Mutating a nanobody against an Hsp20/alpha crystallin family protein

The target was an Hsp20/alpha crystallin family protein from a Candidatus Parcubacteria bacterium, with the sequence: MGFLEKLKKEKEIKEEKEEKIQNEDWLEKEGEVPVDVYQTKDYVVLEVPVAGVKPTDLEIYTEGDQVVIEGQRKVPEEDRDYLIQECFWGRFSRIVKIPIEVDFEKVEASLKDGLLIIKIPKISKTSGRKKITIK

The starting nanobody, numbered sequentially along its chain, was: EVQLQESGGGLVQAGGSLRLSCAASGRTSSLYYMGWFRQAPGKEREFVAEISRKGSLTYYADSVKGRFTISRDNAKNTVYLQMNSLKPEDTAVYYCAAQELGSRRYDYWGQGTQVTVSS

Predicted complex (target, then binder):
């Protein structure tokens, strides 16, 4: 068995294992995309590197005190004979609990240069007190 | 607990169309992705299509791309599979499945509905 034939056999075995792993990962898909969460004076900000992902490939919403990030990184339609494949392709998701009081009705999201940025304004105690009127 | 009930299966000639429905009942507010799988006689169950909670992300098996369309009506807690240009190899029992938010797998399964495509 020549060197090239051995490499092709190893790729075929790897592809079979990756198909099974992808099916299990697909069924076990949770928390696979990395996220930075930080705060400024007025905002909680999430930053998510999603290179190659289009806005139409993302679905972002809130559920209770959580931000849910869904997406897919679509494999280009070219034939590919991978020599190295370390990037994740396919469906991904992340659920992030926001431990600070924020206005989940005013979430803003943007995608620039493969970086998803989600900004959520904080709720201050001063804003919560402005409703008091004595007459 | 969630229950899933499929409907819309039947006998259709090749080239025809069917629309499957899957109604979810019970604690449906925690449902996440919903999807369709199928199992032909003598074969293992295989993925057909899935749709995200808000309906904007969809995935299809290569064998059905361009022919099948998954959609979702969350007000009715129902997911649909529009099957066009049907082929005899689409003959199978079609199962609806639903994933609970935060789960790593499809947690709920329907009883299945038979689709038979005659040549």
């Amino acid at each position: 068995m020549g060197f090239l034939e051995k490499l092709k056999k190893e790729k075929e075995i790897k592809e079979e294992k990756e198909e099974k792993i992808q099916n299990e990962d697909w069924l076990e898909k949770e928390g696979e995309v990395p996220v930075d969460v930080y705060q400024t004076k007025d905002y909680v900000v999430l930053e998510v590197p999603v290179a190659g992902v289009k806005p139409t490939d993302l679905e972002i919403y809130t559920e209770g005190d959580q931000v849910v990030i869904e997406g897919q990184r679509k494999v280009p339609e070219e034939d590919r004979d991978y020599l190295i494949q370390e990037c994740f392709w396919g469906r991904f998701s992340r659920i992030v609990k926001i431990p600070i009081e924020v206005d989940f009705e005013k979430v803003e999201a943007s995608l620039k240069d493969g970086l998803l940025i989600i900004k959520i304004p904080k709720i201050s105690k001063t804003s919560g007190r402005k409703k008091i009127t004595i007459k | 607990e969630v229950q899933l009930q499929e409907s819309g299966g039947g006998l259709v000639q090749a080239g025809g169309s069917l629309r499957l429905s899957c109604a979810a009942s019970g604690r449906t507010s925690s449902l996440y992705y919903m999807g369709w799988f199928r199992q032909a006689p003598g074969k293992e169950r295989e993925f057909v299509a899935e749709i995200s909670r808000k309906g904007s992300l969809t995935y299809y098996a290569d064998s059905v791309k361009g022919r099948f369309t998954i959609s979702r009506d969350n007000a009715k807690n129902t997911v649909y599979l529009q099957m066009n240009s049907l082929k005899p190899e689409d003959t199978a029992v079609y199962y609806c499945a639903a994933q609970e938010l935060g789960s790593r797998r499809y947690d709920y399964w329907g009883q299945g509905t038979q689709v038979t495509v005659s040549s």

All structures and binding effects described here were predicted by a model, and experiments could give different results.

The first mutant was R53D, in CDR2. The original arginine lay against target Y61 and formed a salt bridge with target E63. This mutant was a much poorer predicted binder, and the starting sequence remained the working design. The complex could not be placed reliably, so the contacts of the aspartate were unknown. A negative charge near E63 and the other glutamates of this surface was probably unfavorable, and the short side chain would also have covered less of the Y61 ring.

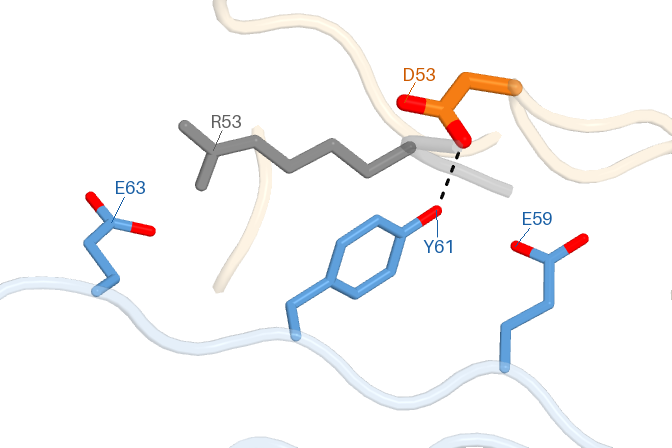
R53D is shown with target E59, Y61 and E63, with the old side chain in gray, the new one in orange and target residues in blue. Dashes in these pictures mark polar contacts in a single prediction; only those that persist from model to model count as bonds in the text.

G55H altered a CDR2 glycine whose backbone was hydrogen bonded to target E59. The modelled interaction got weaker, and the glycine was kept. No dependable binding geometry emerged for the histidine. Glycine can adopt backbone angles that are costly for other residues, so adding a side chain may have disturbed the turn that presented the loop to E59.

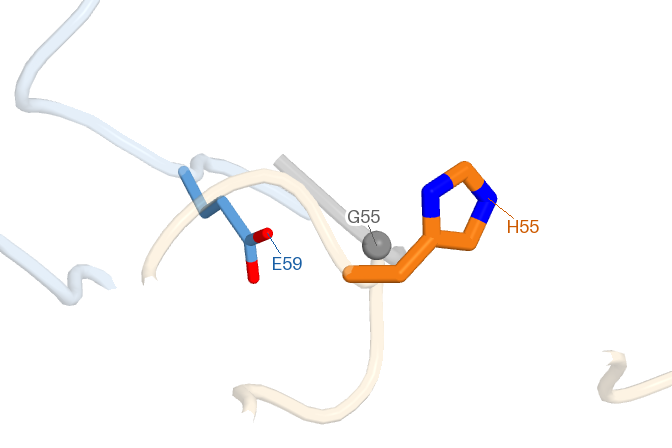
G55H is shown beside target E59.

S52N+R104K combined mutations in two loops. In CDR2, S52 made a hydrogen bond to target E59, while R104 in CDR3 only brushed target L27, E28 and E30. The pair was expected to hurt binding and was dropped. The mutant's position on the target was uncertain, and neither mutation was tested alone. Asparagine may have fitted poorly where the smaller serine met E59, but a cost from the lysine could not be excluded.

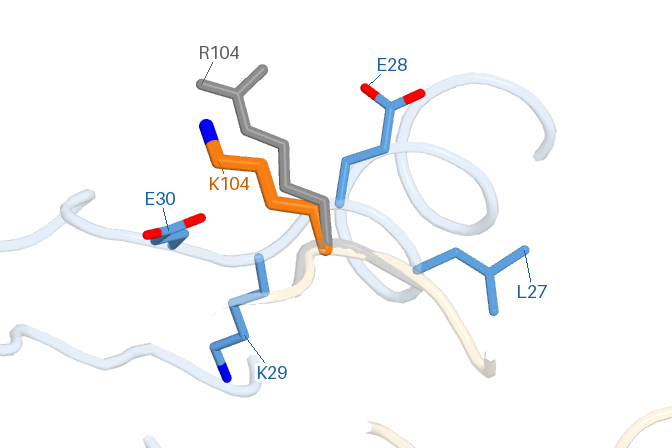
R104K is shown near target L27, E28, K29 and E30, with the mutant laid onto the earlier design's pose.

G55L returned to the CDR2 glycine that bonded to target E59 through its backbone. The modelled interaction became much weaker, so G55 stayed. Again there was no trustworthy placement from which to read contacts. That both a polar ring and a hydrophobic side chain were unfavorable suggested a need for glycine's small size or backbone freedom.

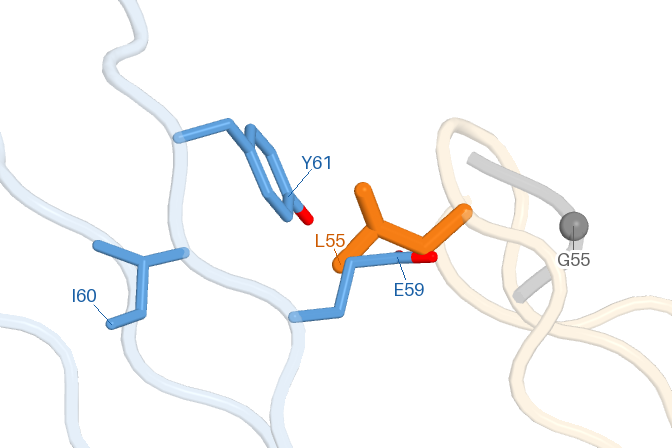
G55L is shown near target E59, I60 and Y61, with the mutant laid onto the earlier design's pose.

Y59D+G102H came next. Binder Y59, in CDR2, hydrogen bonded to the backbone of target G71 and rested against Q72 and R91, whereas G102 in CDR3 had only a marginal contact with target I95. Predicted binding was essentially unchanged, and the mutations were not retained. The aspartate only grazed target K74, and the histidine added little at I95. The nanobody shifted, with binder T58 gaining a backbone hydrogen bond to target K74 and binder L101 leaving target E63. This rearrangement may have compensated for the lost tyrosine contacts.

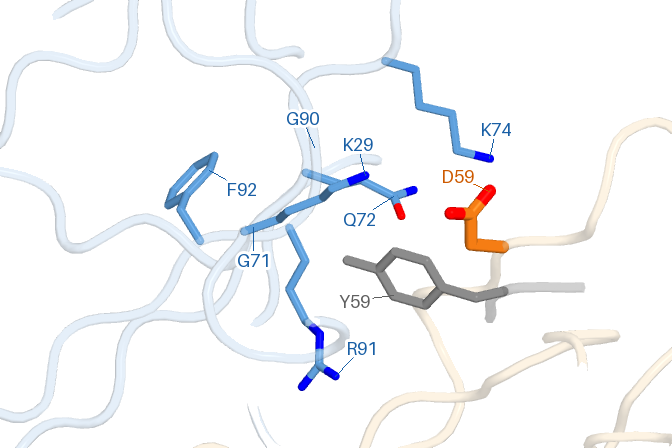
Y59D is shown among target residues including G71, Q72, K74 and R91.

Y32A shortened a CDR1 tyrosine that formed hydrogen bonds with target E70 and S93 and also packed against E70. The mutant was a better predicted binder and became the working design. The alanine itself made only a faint contact with target Y61, but the neighboring binder residue Y33 now packed against E70. The tyrosine ring had perhaps been an awkward fit despite its hydrogen bonds, and its removal may have let the adjacent residues settle.

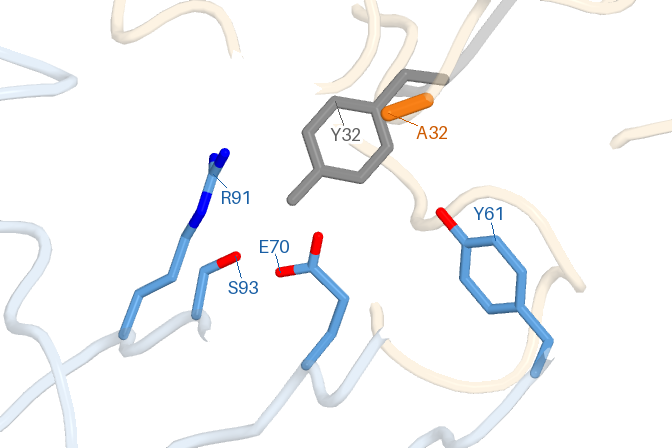
Y32A is shown with target Y61, E70, R91 and S93.

R53Y was made on this new background, where R53 packed against target Y61 and bonded to target E59 through its backbone, without the earlier salt bridge to E63. The modelled interaction was about as strong as before, and the arginine was kept. Tyrosine preserved both contacts, and framework-adjacent E50 of the binder gained a hydrogen bond to target W26. Taken with R53D, this suggested that the position needed a side chain large enough to cover Y61 and free of negative charge, but not necessarily a positive one.

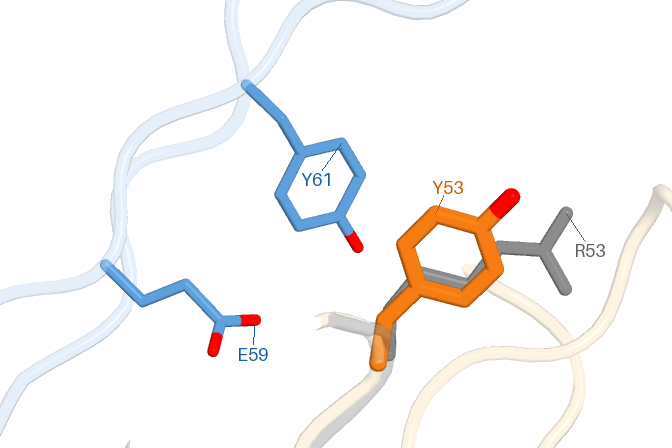
R53Y is shown with target E59 and Y61.

Y33F removed the hydroxyl from the CDR1 tyrosine that lay against target E70 and R91. It was expected to hurt binding and was not carried forward. Phenylalanine kept the R91 contact but lost E70, and the nanobody moved. The contacts of binder G55 with target E59, binder L57 with target E70 and binder Q99 with target R91 disappeared. In exchange, binder K54 formed a salt bridge with target E63, and binder Y59 reached target D57 and K74. A wholly nonpolar ring may have suited this charged patch less well, although the tyrosine hydroxyl had no specific hydrogen bond to explain the difference.

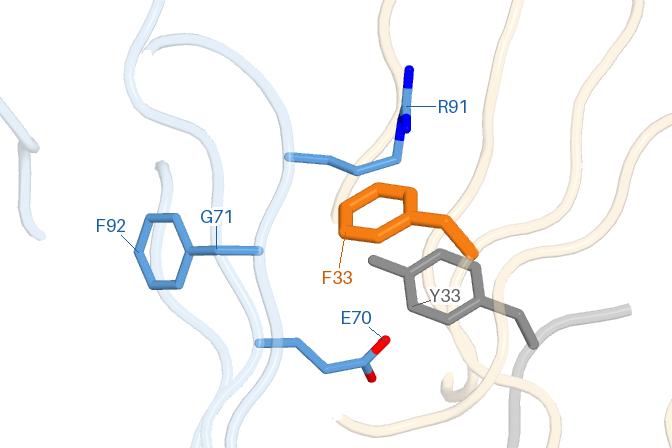
Y33F is shown with target E70, G71, R91 and F92.

L101G removed a CDR3 side chain that sat against target E63, V68 and I95. The result was a far poorer predicted binder, and the leucine was retained. Glycine made no lasting contact with the target. The nanobody also shifted, so that in CDR2 K54 came away from target Y61 and G55 lost its bond to target E59. The leucine probably acted as a hydrophobic anchor on V68 and I95 that also helped hold CDR2 in place.

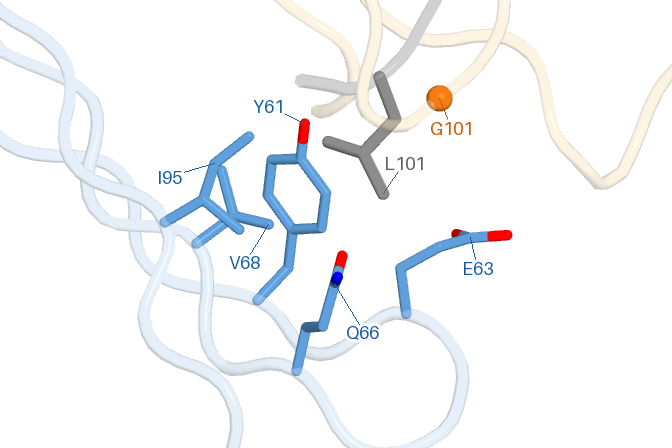
L101G is shown with target Y61, E63, Q66, V68 and I95.

R105K exchanged one basic residue for another at a CDR3 position that only skimmed target N23 and L27. It made little difference to predicted binding and was not adopted. The pose moved, and the lysine lightly touched target N23 and W26. With so little contact from either side chain, the interface apparently had no clear preference between them.

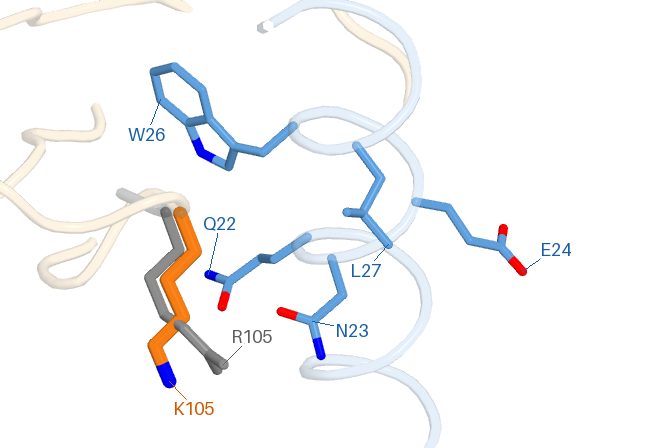
R105K is shown near target N23, W26 and L27.

Y33T+Y106S replaced two tyrosines with small polar residues. Y33 in CDR1 packed against target E70 and R91, while Y106 in CDR3 had only glancing contacts with target L27 and R91. The modelled interaction stayed about level, and the working design was unchanged. In a shifted pose, T33, S106, A97 and Q99 of the binder gathered around target W26, with S106 also hydrogen bonding to it, and framework F47 met target L27. Binder L57 left target L58, and binder Q99 lost its bond to target R91. Closer packing on the target's helix may have offset these losses, though the two mutations could not be judged separately.

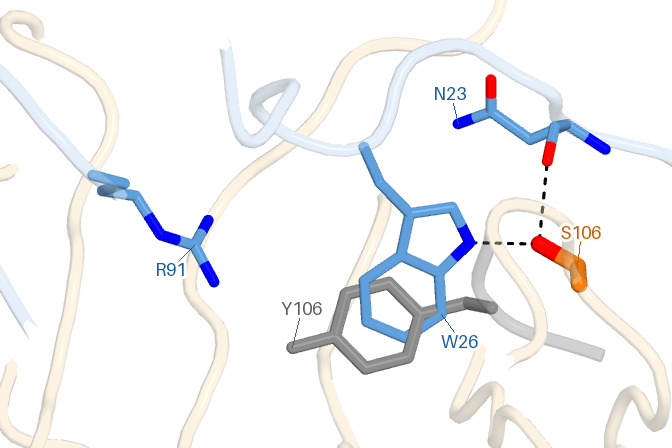
Y106S is shown with target N23, W26 and R91.

A32R+K54L altered CDR1 and CDR2 together. A32 made only a faint contact with target Y61, and K54 packed against target E59 and Y61 while bonding to E59 through its backbone. The modelled interaction got stronger, and this mutant became the working design. R32 formed salt bridges with target E30 and E70 and a hydrogen bond with S93, although it also lay near the like-charged target R91. L54 kept the lysine's contacts, and binder S56 gained packing against target E59. The new salt bridges were a plausible source of the gain, but the leucine could also have contributed.

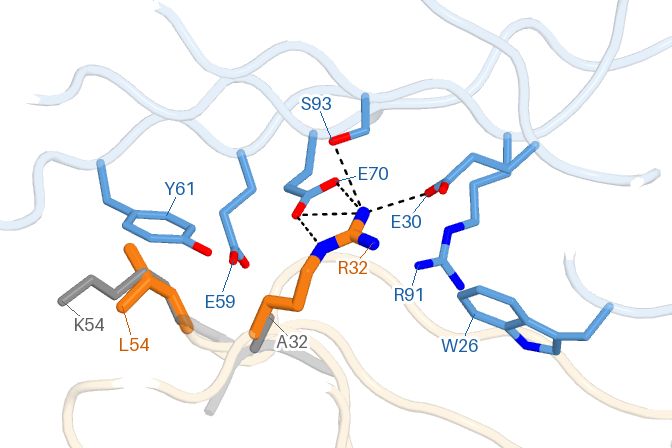
A32R and K54L are shown with target residues including E30, E59, Y61, E70, R91 and S93.

Y33R placed another arginine beside R32, in place of the tyrosine resting on target E70 and R91. It was expected neither to help nor to hurt appreciably, and Y33 was kept. R33 packed against E70 and formed salt bridges with target E30 and E70, but it also came close to R91, and binder S56 lost its packing on target E59. Since R32 already engaged the same glutamates, the added attraction may have been small enough for repulsion and lost packing to cancel it.

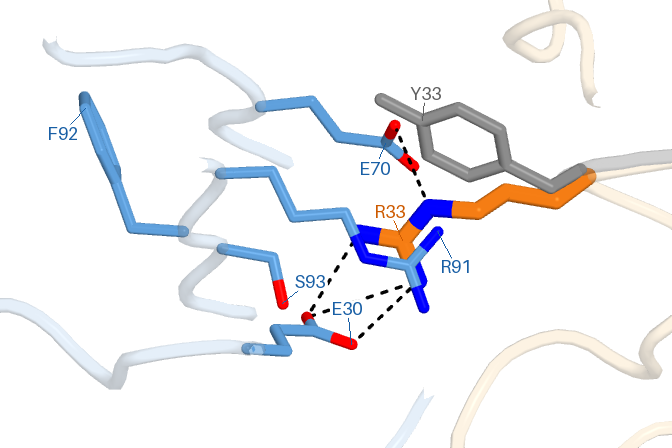
Y33R is shown with target E30, E70, R91, F92 and S93.

R32Y restored the original tyrosine while retaining L54. The arginine it replaced had bridged target E30 and E70 and bonded to S93. This mutant was a much poorer predicted binder, so R32 stayed. Tyrosine packed against and hydrogen bonded to E70, but the salt bridges and the S93 bond were gone. Binder R53 and S56 also lost contacts with target E59, and binder L101 lost target V68. These wider losses fitted the earlier inference that the ring hindered seating of the loops. The comparison clearly favored arginine over tyrosine, but did not establish what K54L had contributed.

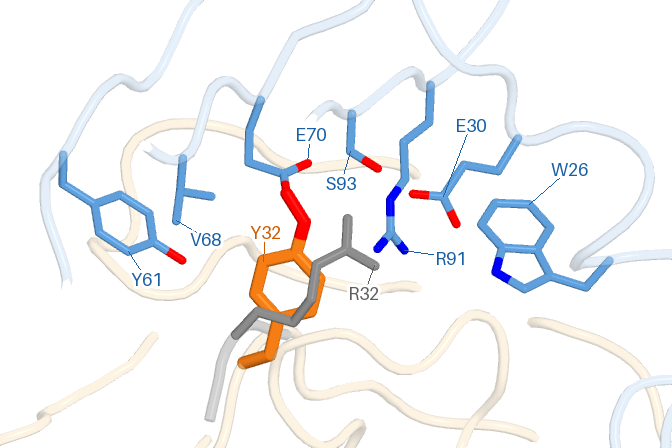
R32Y is shown with target residues including E30, V68, E70, R91 and S93.

S29H enlarged a CDR1 residue that only just reached target E63. Predicted binding hardly changed, and the serine was kept. Histidine made a similarly faint contact with E63, suggesting that this position lay at the edge of the interface.

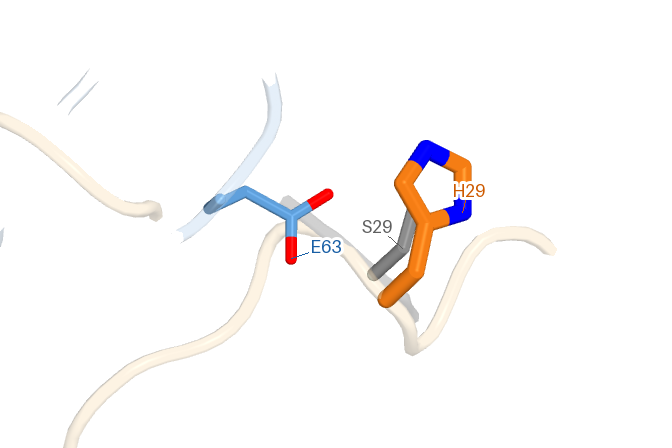
S29H is shown near target E63.

The best design overall carried Y32R+K54L, with position 32 having passed through alanine. It was a far better predicted binder than the starting nanobody, and its interface was modelled with confidence. Its sequence was: EVQLQESGGGLVQAGGSLRLSCAASGRTSSLRYMGWFRQAPGKEREFVAEISRLGSLTYYADSVKGRFTISRDNAKNTVYLQMNSLKPEDTAVYYCAAQELGSRRYDYWGQGTQVTVSS

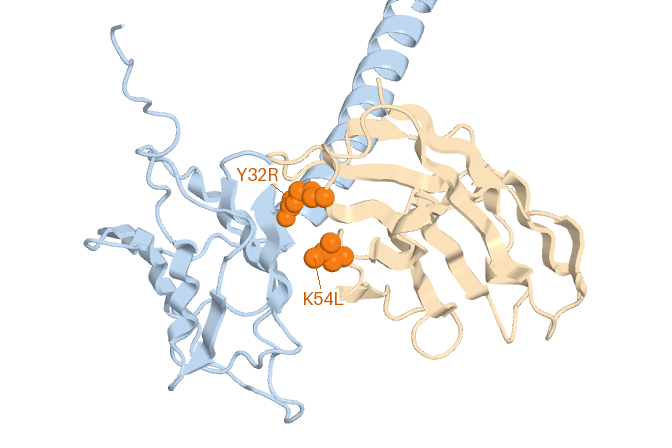
The final complex is shown with the target in pale blue, the binder in pale orange and the side chains that differ from the start as orange spheres.

Overall, the predictions favored a binder that met the target's acidic strands with a well-placed positive charge, a hydrophobic anchor and an intact CDR2 turn. Arginine was preferred at binder position 32, where it reached target E30, E70 and S93, and leucine at 101, where it covered target V68 and I95. Binder residues 52 to 56 gripped target E59, largely through their backbone, with glycine favored at 55. Target Y61 was covered by arginine or tyrosine at binder 53 and by leucine or lysine at 54. Position 33 accepted tyrosine or arginine, both able to meet E70 with a side chain bearing a polar group. Binder E50, Y59 and Q99 surrounded target R91, and R104 formed salt bridges with target E30 and E32, although none of these was tested alone. The substitutions tried at 29 and 105 mattered little. The predictions argued against tyrosine at 32, phenylalanine at 33, aspartate at 53, bulky residues at 55, loss of the side chain at 101, and the combination S52N+R104K.